# Reading a nanobody interface with a bacterial DUF3887 protein

The target was a bacterial DUF3887 domain-containing protein, possibly a single domain of it: MRIKGMIVIGFLLMSASVCQAQDQPPRAMAENFFRMLQAGKVSQAYDQLFVGSSIPQVKPQEAEMVKRQTESGLSLYGKILGFELVREEKFGTSVVRLVYVLKSEKNPTVWELYFYKPKANWFLARFFFNDQFQLLEAKQ

The starting binder was this nanobody: QVQLVESGGGLVQPGGRLRLSCAASGFIFNRAWMQWYRQSPGTERELVAAIAFSGVATDYGDSVKGRFTISRDNAKTTVYLEMNSLKPEDTATYYCSAFEPLDQYWGRGTQVTVSS

Modelled complex:
Amino acid sequence: MRIKGMIVIGFLLMSASVCQAQDQPPRAMAENFFRMLQAGKVSQAYDQLFVGSSIPQVKPQEAEMVKRQTESGLSLYGKILGFELVREEKFGTSVVRLVYVLKSEKNPTVWELYFYKPKANWFLARFFFNDQFQLLEAKQ
Amino acid sequence: QVQLVESGGGLVQPGGRLRLSCAASGFIFNRAWMQWYRQSPGTERELVAAIAFSGVATDYGDSVKGRFTISRDNAKTTVYLEMNSLKPEDTATYYCSAFEPLDQYWGRGTQVTVSS
């Protein structure tokens, strides 16, 4: 009886051994985020992006502010038409930097995401976005 | 060190005008969404206006729409708030704020008092 609840949760995540929602590579995490933004699910998109990160506990007001700003920007830049990976940089085995263009009807936005894997799972460590193109430049 | 220095506050009659300025330094200005907040004693700090990095997108609190205008000059690293048709309920300390995702910086504030 006690094992059935843990088995159900574990097997829903672990019986998809080829698909584990909490153990996804950084590109899958980032592209899920952008698909959820495209579907208008801004708050949920950030909640999923922050899974495994300390950001919601350490900076809860900032996490809510970035949701509001994303919603405001998206409402003014028009429908999200898609997204495109511009750059992927791997720093050893534990850090990945991804740069995306989010394509909206009236204005693009550029997104820079850093993912970190201290043990088995990736989580978001830091991100930036801008409606100008500075983030497309390679890091030196 | 990040610095946000507001100016332009003061005492004004209802229906009057004021222009607030916020001089910014110590960070890369065009990486920040610039904001104005206000707070009256005994209330929570509320968003008044926000402006995106390039100035293309703006957002306003419902109570100030049509009366206030936010703008920015990235070359001068300065953000402005044009305040028209001022009402007594606009009386507050106005704070300039810079937001880089997950980092927020605040000015010291400037007092705006609207009284008959």

Residues are numbered sequentially along each chain, without an antibody numbering scheme. All structures and binding outcomes here were computed, not measured.

The site combined a helical surface, including the target's Val66, Gln69, Leu76 and Tyr77, with a strand running from Phe127 to Asn130 into a loop at Asp131. The nanobody's CDR2 loop lay near the target's Tyr77 and Asp131, and its CDR3 near Val66 and Phe127. Each candidate was made from the current lead, initially the starting nanobody, and compared with it.

## CDR2 and its neighbours between helix and strand

The first candidate carried A57W, replacing a CDR2 alanine that rested on the target's Leu76 and Tyr77. It came out ahead in the prediction and became the current lead. Trp57 reached target residues including Thr70, Gly73 and Phe129, and hydrogen-bonded to Ser72 and the Gln69 backbone. In this pose, the large ring probably filled space between helix and strand.

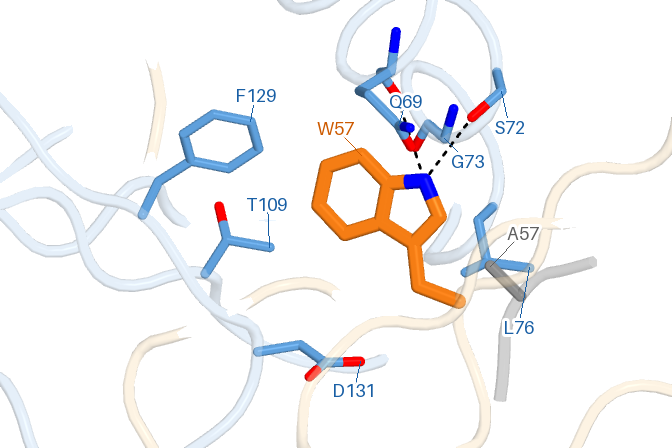
A57W is shown with the old side chain gray, the new one orange, and target residues including Gln69, Ser72 and Phe129 blue. Throughout, dashed lines are the polar contacts of just the one model drawn; only those that persist from model to model count as bonds in the text.

Next, F53H in CDR2 accompanied P101M and D103N in CDR3. Phe53 had touched the target's Gln132 and Gln134, Pro101 its Val66 and strand, and Asp103 had formed salt bridges with its Lys59 and Arg126. The modelled interface deteriorated sharply. His53 bonded to the target's Asp131 backbone and Met101 lay along the strand, but Asn103 kept only a hydrogen bond to Lys59. Lost charge pairing may have contributed, although it was not tested alone.

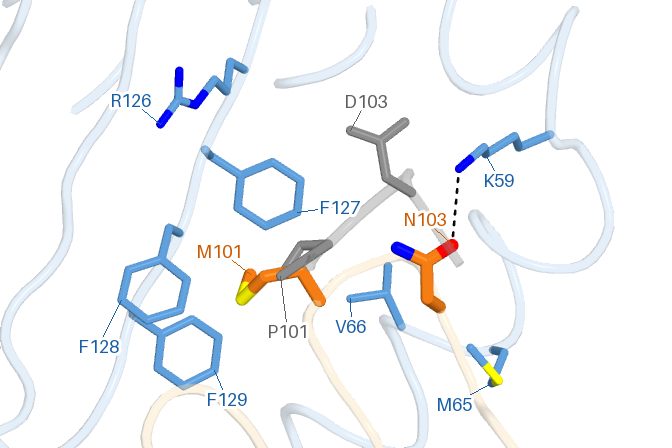
P101M and D103N appear with the target's Lys59, Arg126 and Phe127 to Phe129.

N30T, R31I, F53L and S54Q altered CDR1 and CDR2 together. Asn30 and Ser54 had hydrogen-bonded to the target's Asn130 and Asp131 respectively, Arg31 had paired with its Glu112, and Phe53 had met its Gln132. This candidate was far less likely to bind, by the model, and was dropped. It could not be placed reliably, so contacts offered no explanation.

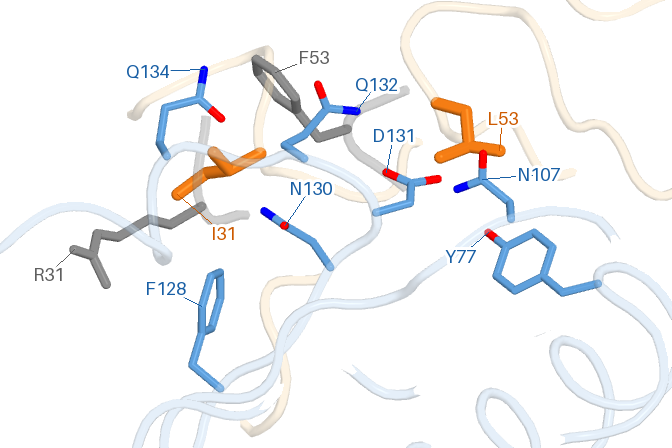
R31I and F53L are drawn with the target's Phe128, Asn130, Gln132 and Gln134.

Another candidate combined A50L and V56W in CDR2 with L102W and D103Q in CDR3. Ala50 had grazed the target's Gln69, Val56 had leaned on its Tyr77, and Leu102 had nestled against its Phe50, Ile55 and Phe127, beside the salt bridges of binder Asp103. The set was predicted to weaken binding greatly. Trp102 made broad contact, but Leu50, Trp56 and Gln103 only brushed the target. The added bulk apparently did not make up for lost salt bridges and packing.

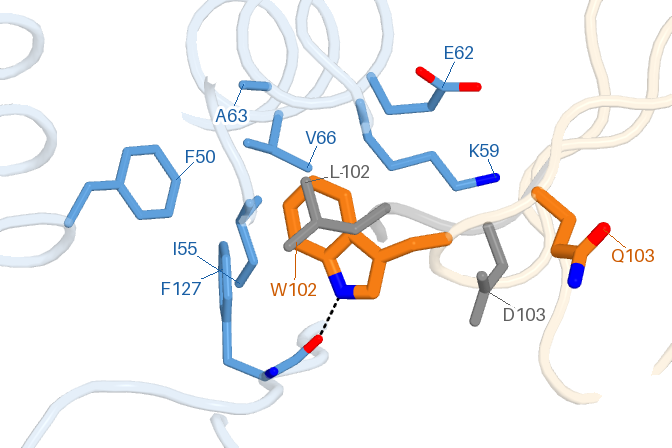
L102W and D103Q are shown among the target's Phe50, Ile55, Lys59 and Phe127.

F53H, V56K and F99W followed, still on the A57W lead. Phe53 had lain by the target's Gln132, Val56 by its Tyr77, and Phe99 of CDR3 along its helix from Glu62 to Gln69. The modelled interface improved, and all three mutations were kept. The pose shifted, bringing binder Trp33 onto the target's Gly73, Leu76 and Tyr77. His53 hydrogen-bonded to the target backbone at Phe129 and Asp131, Trp99 spanned Val66, Gln69 and Phe129, and Lys56 found no stable partner. Histidine's ring nitrogens and tryptophan's longer reach could both have helped.

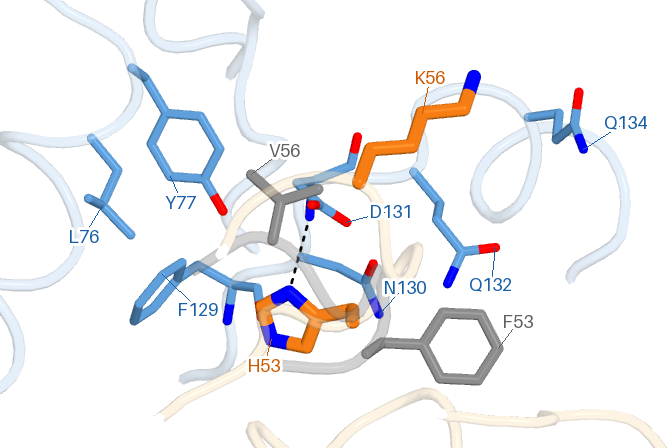
F53H and V56K appear with the target's Tyr77, Phe129, Asp131 and Gln132.

## The helical patch around the target's Leu76 and Tyr77

W33L replaced the CDR1 tryptophan that now covered the target's Gly73, Leu76 and Tyr77. It fell far behind the current lead in the prediction. Leu33 scarcely reached Gly73 and Leu76 and no longer met Tyr77. Glycine leaves a hollow on a helix surface, and a short, branched leucine probably could not extend across it.

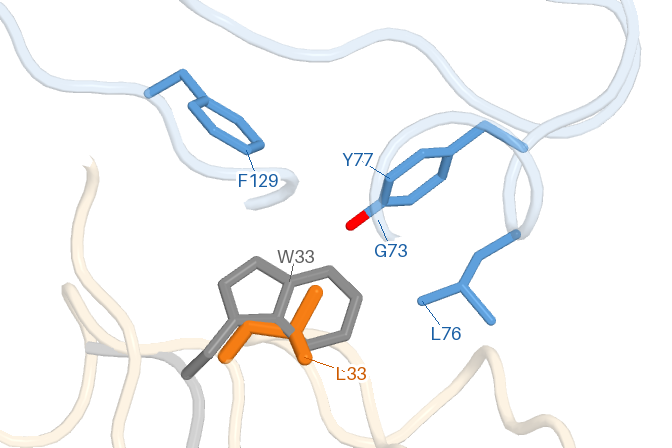
W33L is drawn against the target's Gly73, Leu76, Tyr77 and Phe129.

N30T was then paired with W57N. Asn30 had bonded through its backbone to the target's Asn130, while Trp57, since the shift, had lain against the target's Leu76, Tyr77, Lys106 and Asn107. The pair was predicted to strengthen binding and was carried forward. Thr30 preserved the backbone bond, and Asn57 retained contact with Leu76 and Tyr77 while hydrogen-bonding to the Leu76 backbone. Binder Trp33 also gained a bond to Tyr77. A compact polar residue may have suited position 57 in the new pose, though neither mutation was isolated.

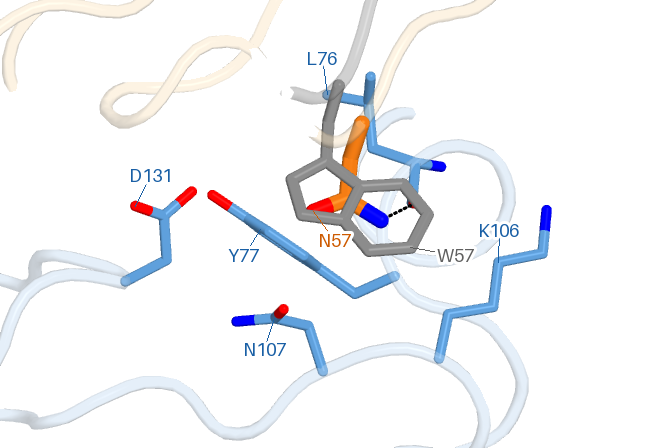
W57N is shown beside the target's Leu76, Tyr77, Lys106 and Asn107.

Q35H and N57R changed the CDR1 glutamine that bonded to the target's Gln69 and the asparagine that bonded to its Leu76 backbone. Together they were predicted to be severely damaging. No dependable pose emerged, so disruption of those hydrogen bonds remained only a plausible cause.

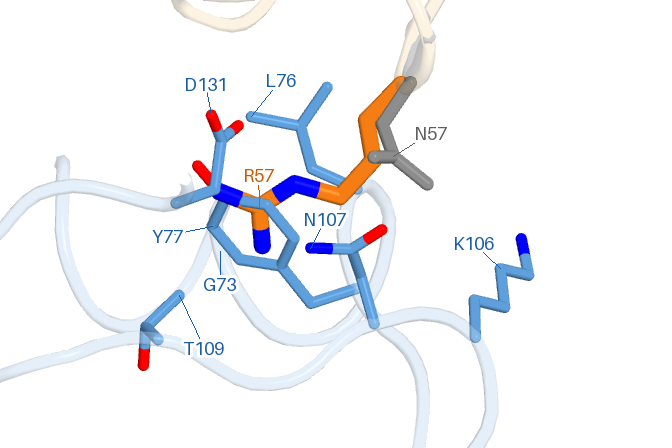
N57R is laid onto the earlier design's pose, near the target's Leu76, Tyr77, Lys106 and Asp131.

The next candidate carried T30S, N57Y, W99Y and P101E. On the target, Thr30 had contacted Asn130, Asn57 the Leu76 patch, Trp99 both helix and strand, and Pro101 the rings of Phe127 and Phe129. By the model, binding became much less likely, and the lead stood. Again the placement was uncertain. Burying a charged glutamate among aromatic rings would be costly, but any of the mutations could have contributed.

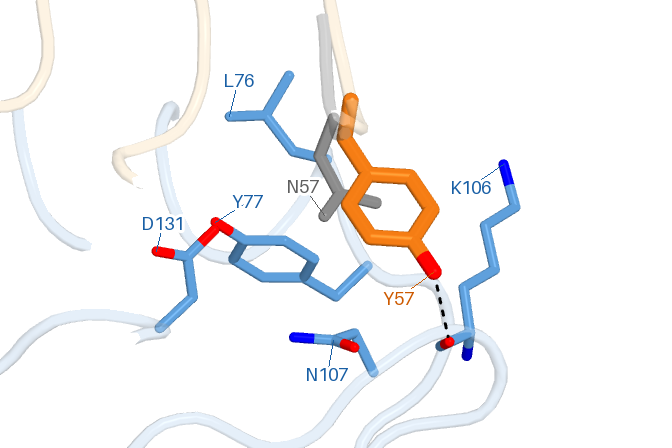
N57Y appears with the target's Leu76, Tyr77, Lys106 and Asn107.

## The strand's end and the target's Asp131 loop

H53F and K56V restored two starting residues. His53 had hydrogen-bonded to the target's Tyr77 and Asp131, and Lys56 by now to its Asn107. This candidate came out far behind in the prediction. Phe53 still covered the target's Phe129 to Asp131 but made no hydrogen bonds, Val56 had no lasting contact, and binder Trp33 lost its bond to Tyr77. Packing alone seemed a poor substitute for polar contacts here.

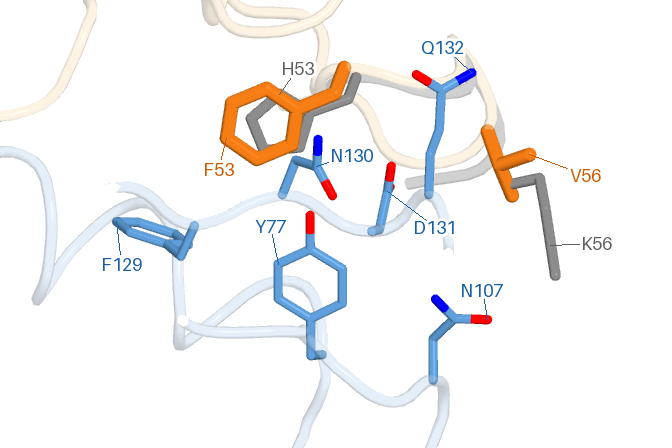
H53F and K56V are drawn with the target's Tyr77, Asn107 and Asp131.

H53Q and K56F changed the same hydrogen-bonding residues, joined by D59L at a CDR2 aspartate that touched the target's Ser75 and Leu76. Predicted binding weakened greatly. Gln53 bonded to the target's Phe129 backbone and Leu59 stayed on Leu76, but Phe56 engaged nothing consistently. Both position 53 and binder Trp33 lost hold of the target's Tyr77, which may explain part of the decline.

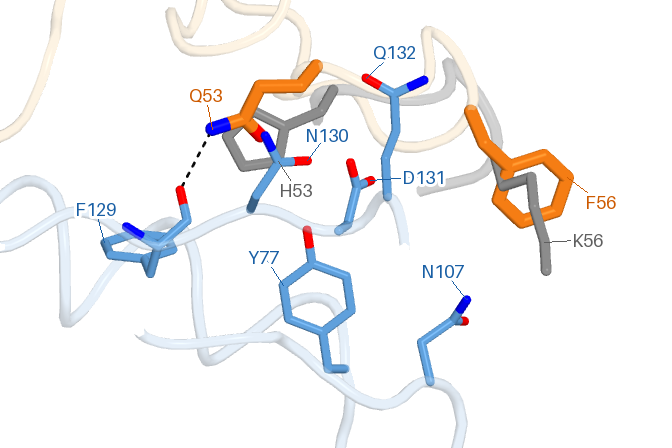
H53Q and K56F are shown near the target's Tyr77, Asn107, Phe129 and Gln132.

H53F was also tried with N57G and W99F. The old residues had held the target's Asp131 loop, its Leu76 backbone, and its Val66, Gln69 and Phe129, respectively. The modelled interface deteriorated badly, leaving the current lead in place. Phe53 again lacked hydrogen bonds, Gly57 hardly met Leu76, and Phe99 touched only the helix. Losses at several points probably added up.

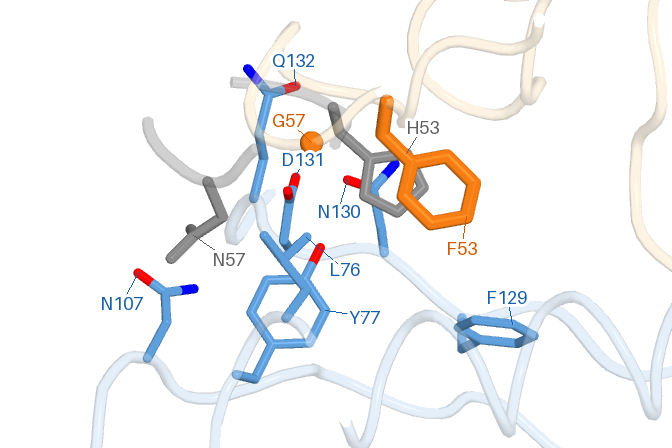
H53F and N57G appear beside the target's Leu76, Tyr77, Phe129 and Asp131.

## The aromatic strand and the adjoining helix

W33M, A52S, E100N and P101M involved all three CDRs. Trp33 had stretched from the target's Gln69 to Tyr77 and Phe129, Ala52 had touched Tyr77, Glu100 had lacked a steady partner, and Pro101 had met Phe127 and Phe129. The combination was predicted to be advantageous and became the current lead. Met33 still covered the target's Gly73, Leu76 and Tyr77, perhaps because its unbranched chain reached further than leucine. Ser52 added a hydrogen bond to target Asp131, Asn100 met Phe128, and Met101 extended to Trp111 and Phe127 to Phe129. Credit could not be divided, and P101M had earlier appeared in a losing combination.

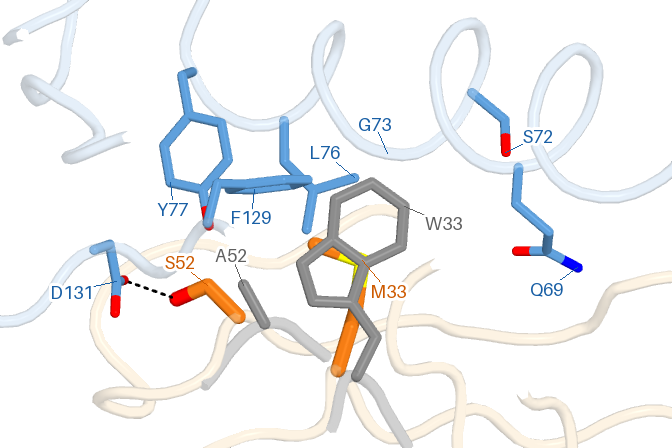
W33M and A52S are drawn with the target's Gly73, Leu76, Tyr77 and Asp131.

M101Q alone replaced the methionine lying among the target's Trp111 and strand phenylalanines. The model rated this candidate far less likely to bind and gave it no trustworthy pose. Because glutamine is similar in length but polar, the result suggested that this aromatic cluster needed a nonpolar partner.

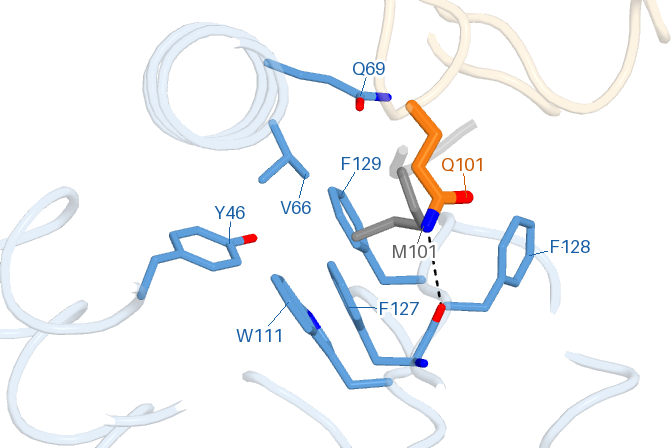
M101Q is shown with the target's Tyr46, Trp111 and Phe127 to Phe129.

T58M changed a CDR2 threonine that only skimmed the target's Leu76. It was predicted to be tolerated, with essentially no change, and was not adopted. Met58 made the same marginal contact, as might be expected at the rim of an interface.

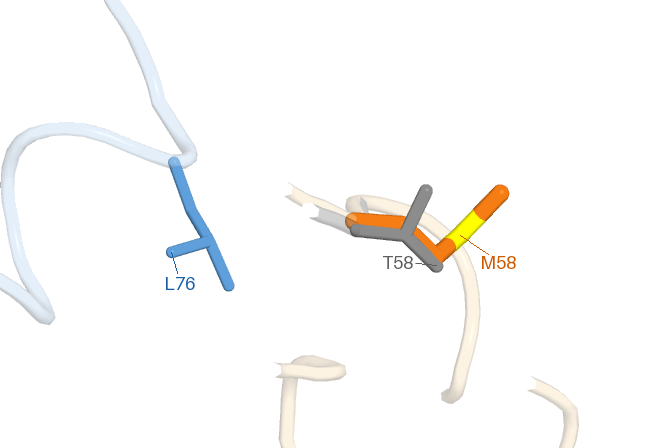
T58M appears beside the target's Leu76.

W99V replaced the CDR3 tryptophan that rested on the target's Met65, Gln69, Thr70 and Phe129. The prediction put it far behind the current lead. Val99 retained only Gln69, while binder Met33 lost the target's Gly73 and Tyr77. Valine was probably too small to bridge helix and strand or to support the neighbouring packing.

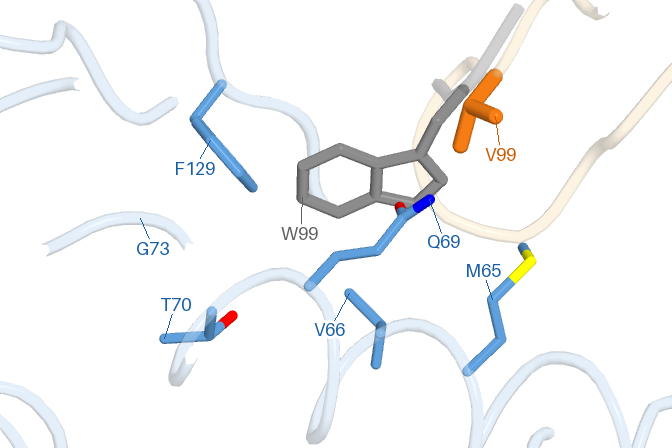
W99V is drawn among the target's Met65, Gln69, Thr70 and Phe129.

## The interface as a whole

The best design carried N30T, W33M, A52S, F53H, V56K, A57N, F99W, E100N and P101M, and came out far ahead of the start in the prediction, with a confidently modelled interface.

Its sequence was: QVQLVESGGGLVQPGGRLRLSCAASGFIFTRAMMQWYRQSPGTERELVAAISHSGKNTDYGDSVKGRFTISRDNAKTTVYLEMNSLKPEDTATYYCSAWNMLDQYWGRGTQVTVSS

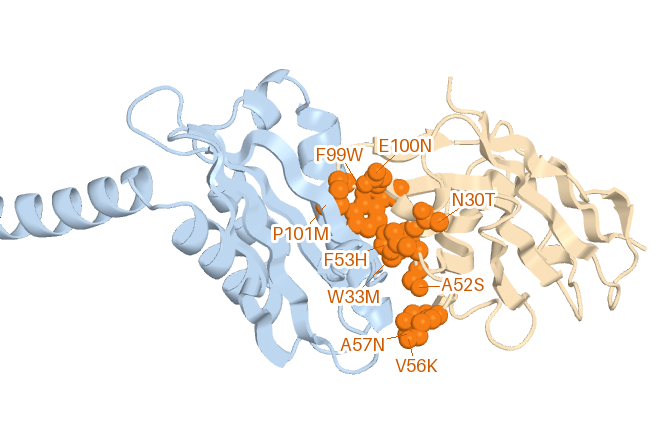
The final complex is shown with the target pale blue, the binder pale orange, and side chains that differ from the start as orange spheres.

The predictions favored a hydrophobic centre with enough reach to join the target's helix and strand. Single mutations gave the clearest evidence: binder position 99 preferred a large aromatic spanning the target's Gln69 and Phe129, and 101 a nonpolar side chain against its Trp111 and phenylalanines. Position 33 appeared to need reach across the target's Gly73, Leu76 and Tyr77, which tryptophan or methionine supplied. Binder Leu102 extended the packing to the target's Ile55 and Phe127.

Around that centre, the predictions favored hydrogen-bonding side chains, although this evidence came from combined mutations. The binder's Ser52, His53 and Ser54 addressed the target's Phe129 to Asp131, its Asn57 sat by Leu76, and its Gln35, Tyr37 and Gln104 bonded to Gln69. The changes to avoid, by the model, were short branched residues at 33 or 99, polar or charged residues at 101, and combinations that stripped hydrogen bonds from CDR2.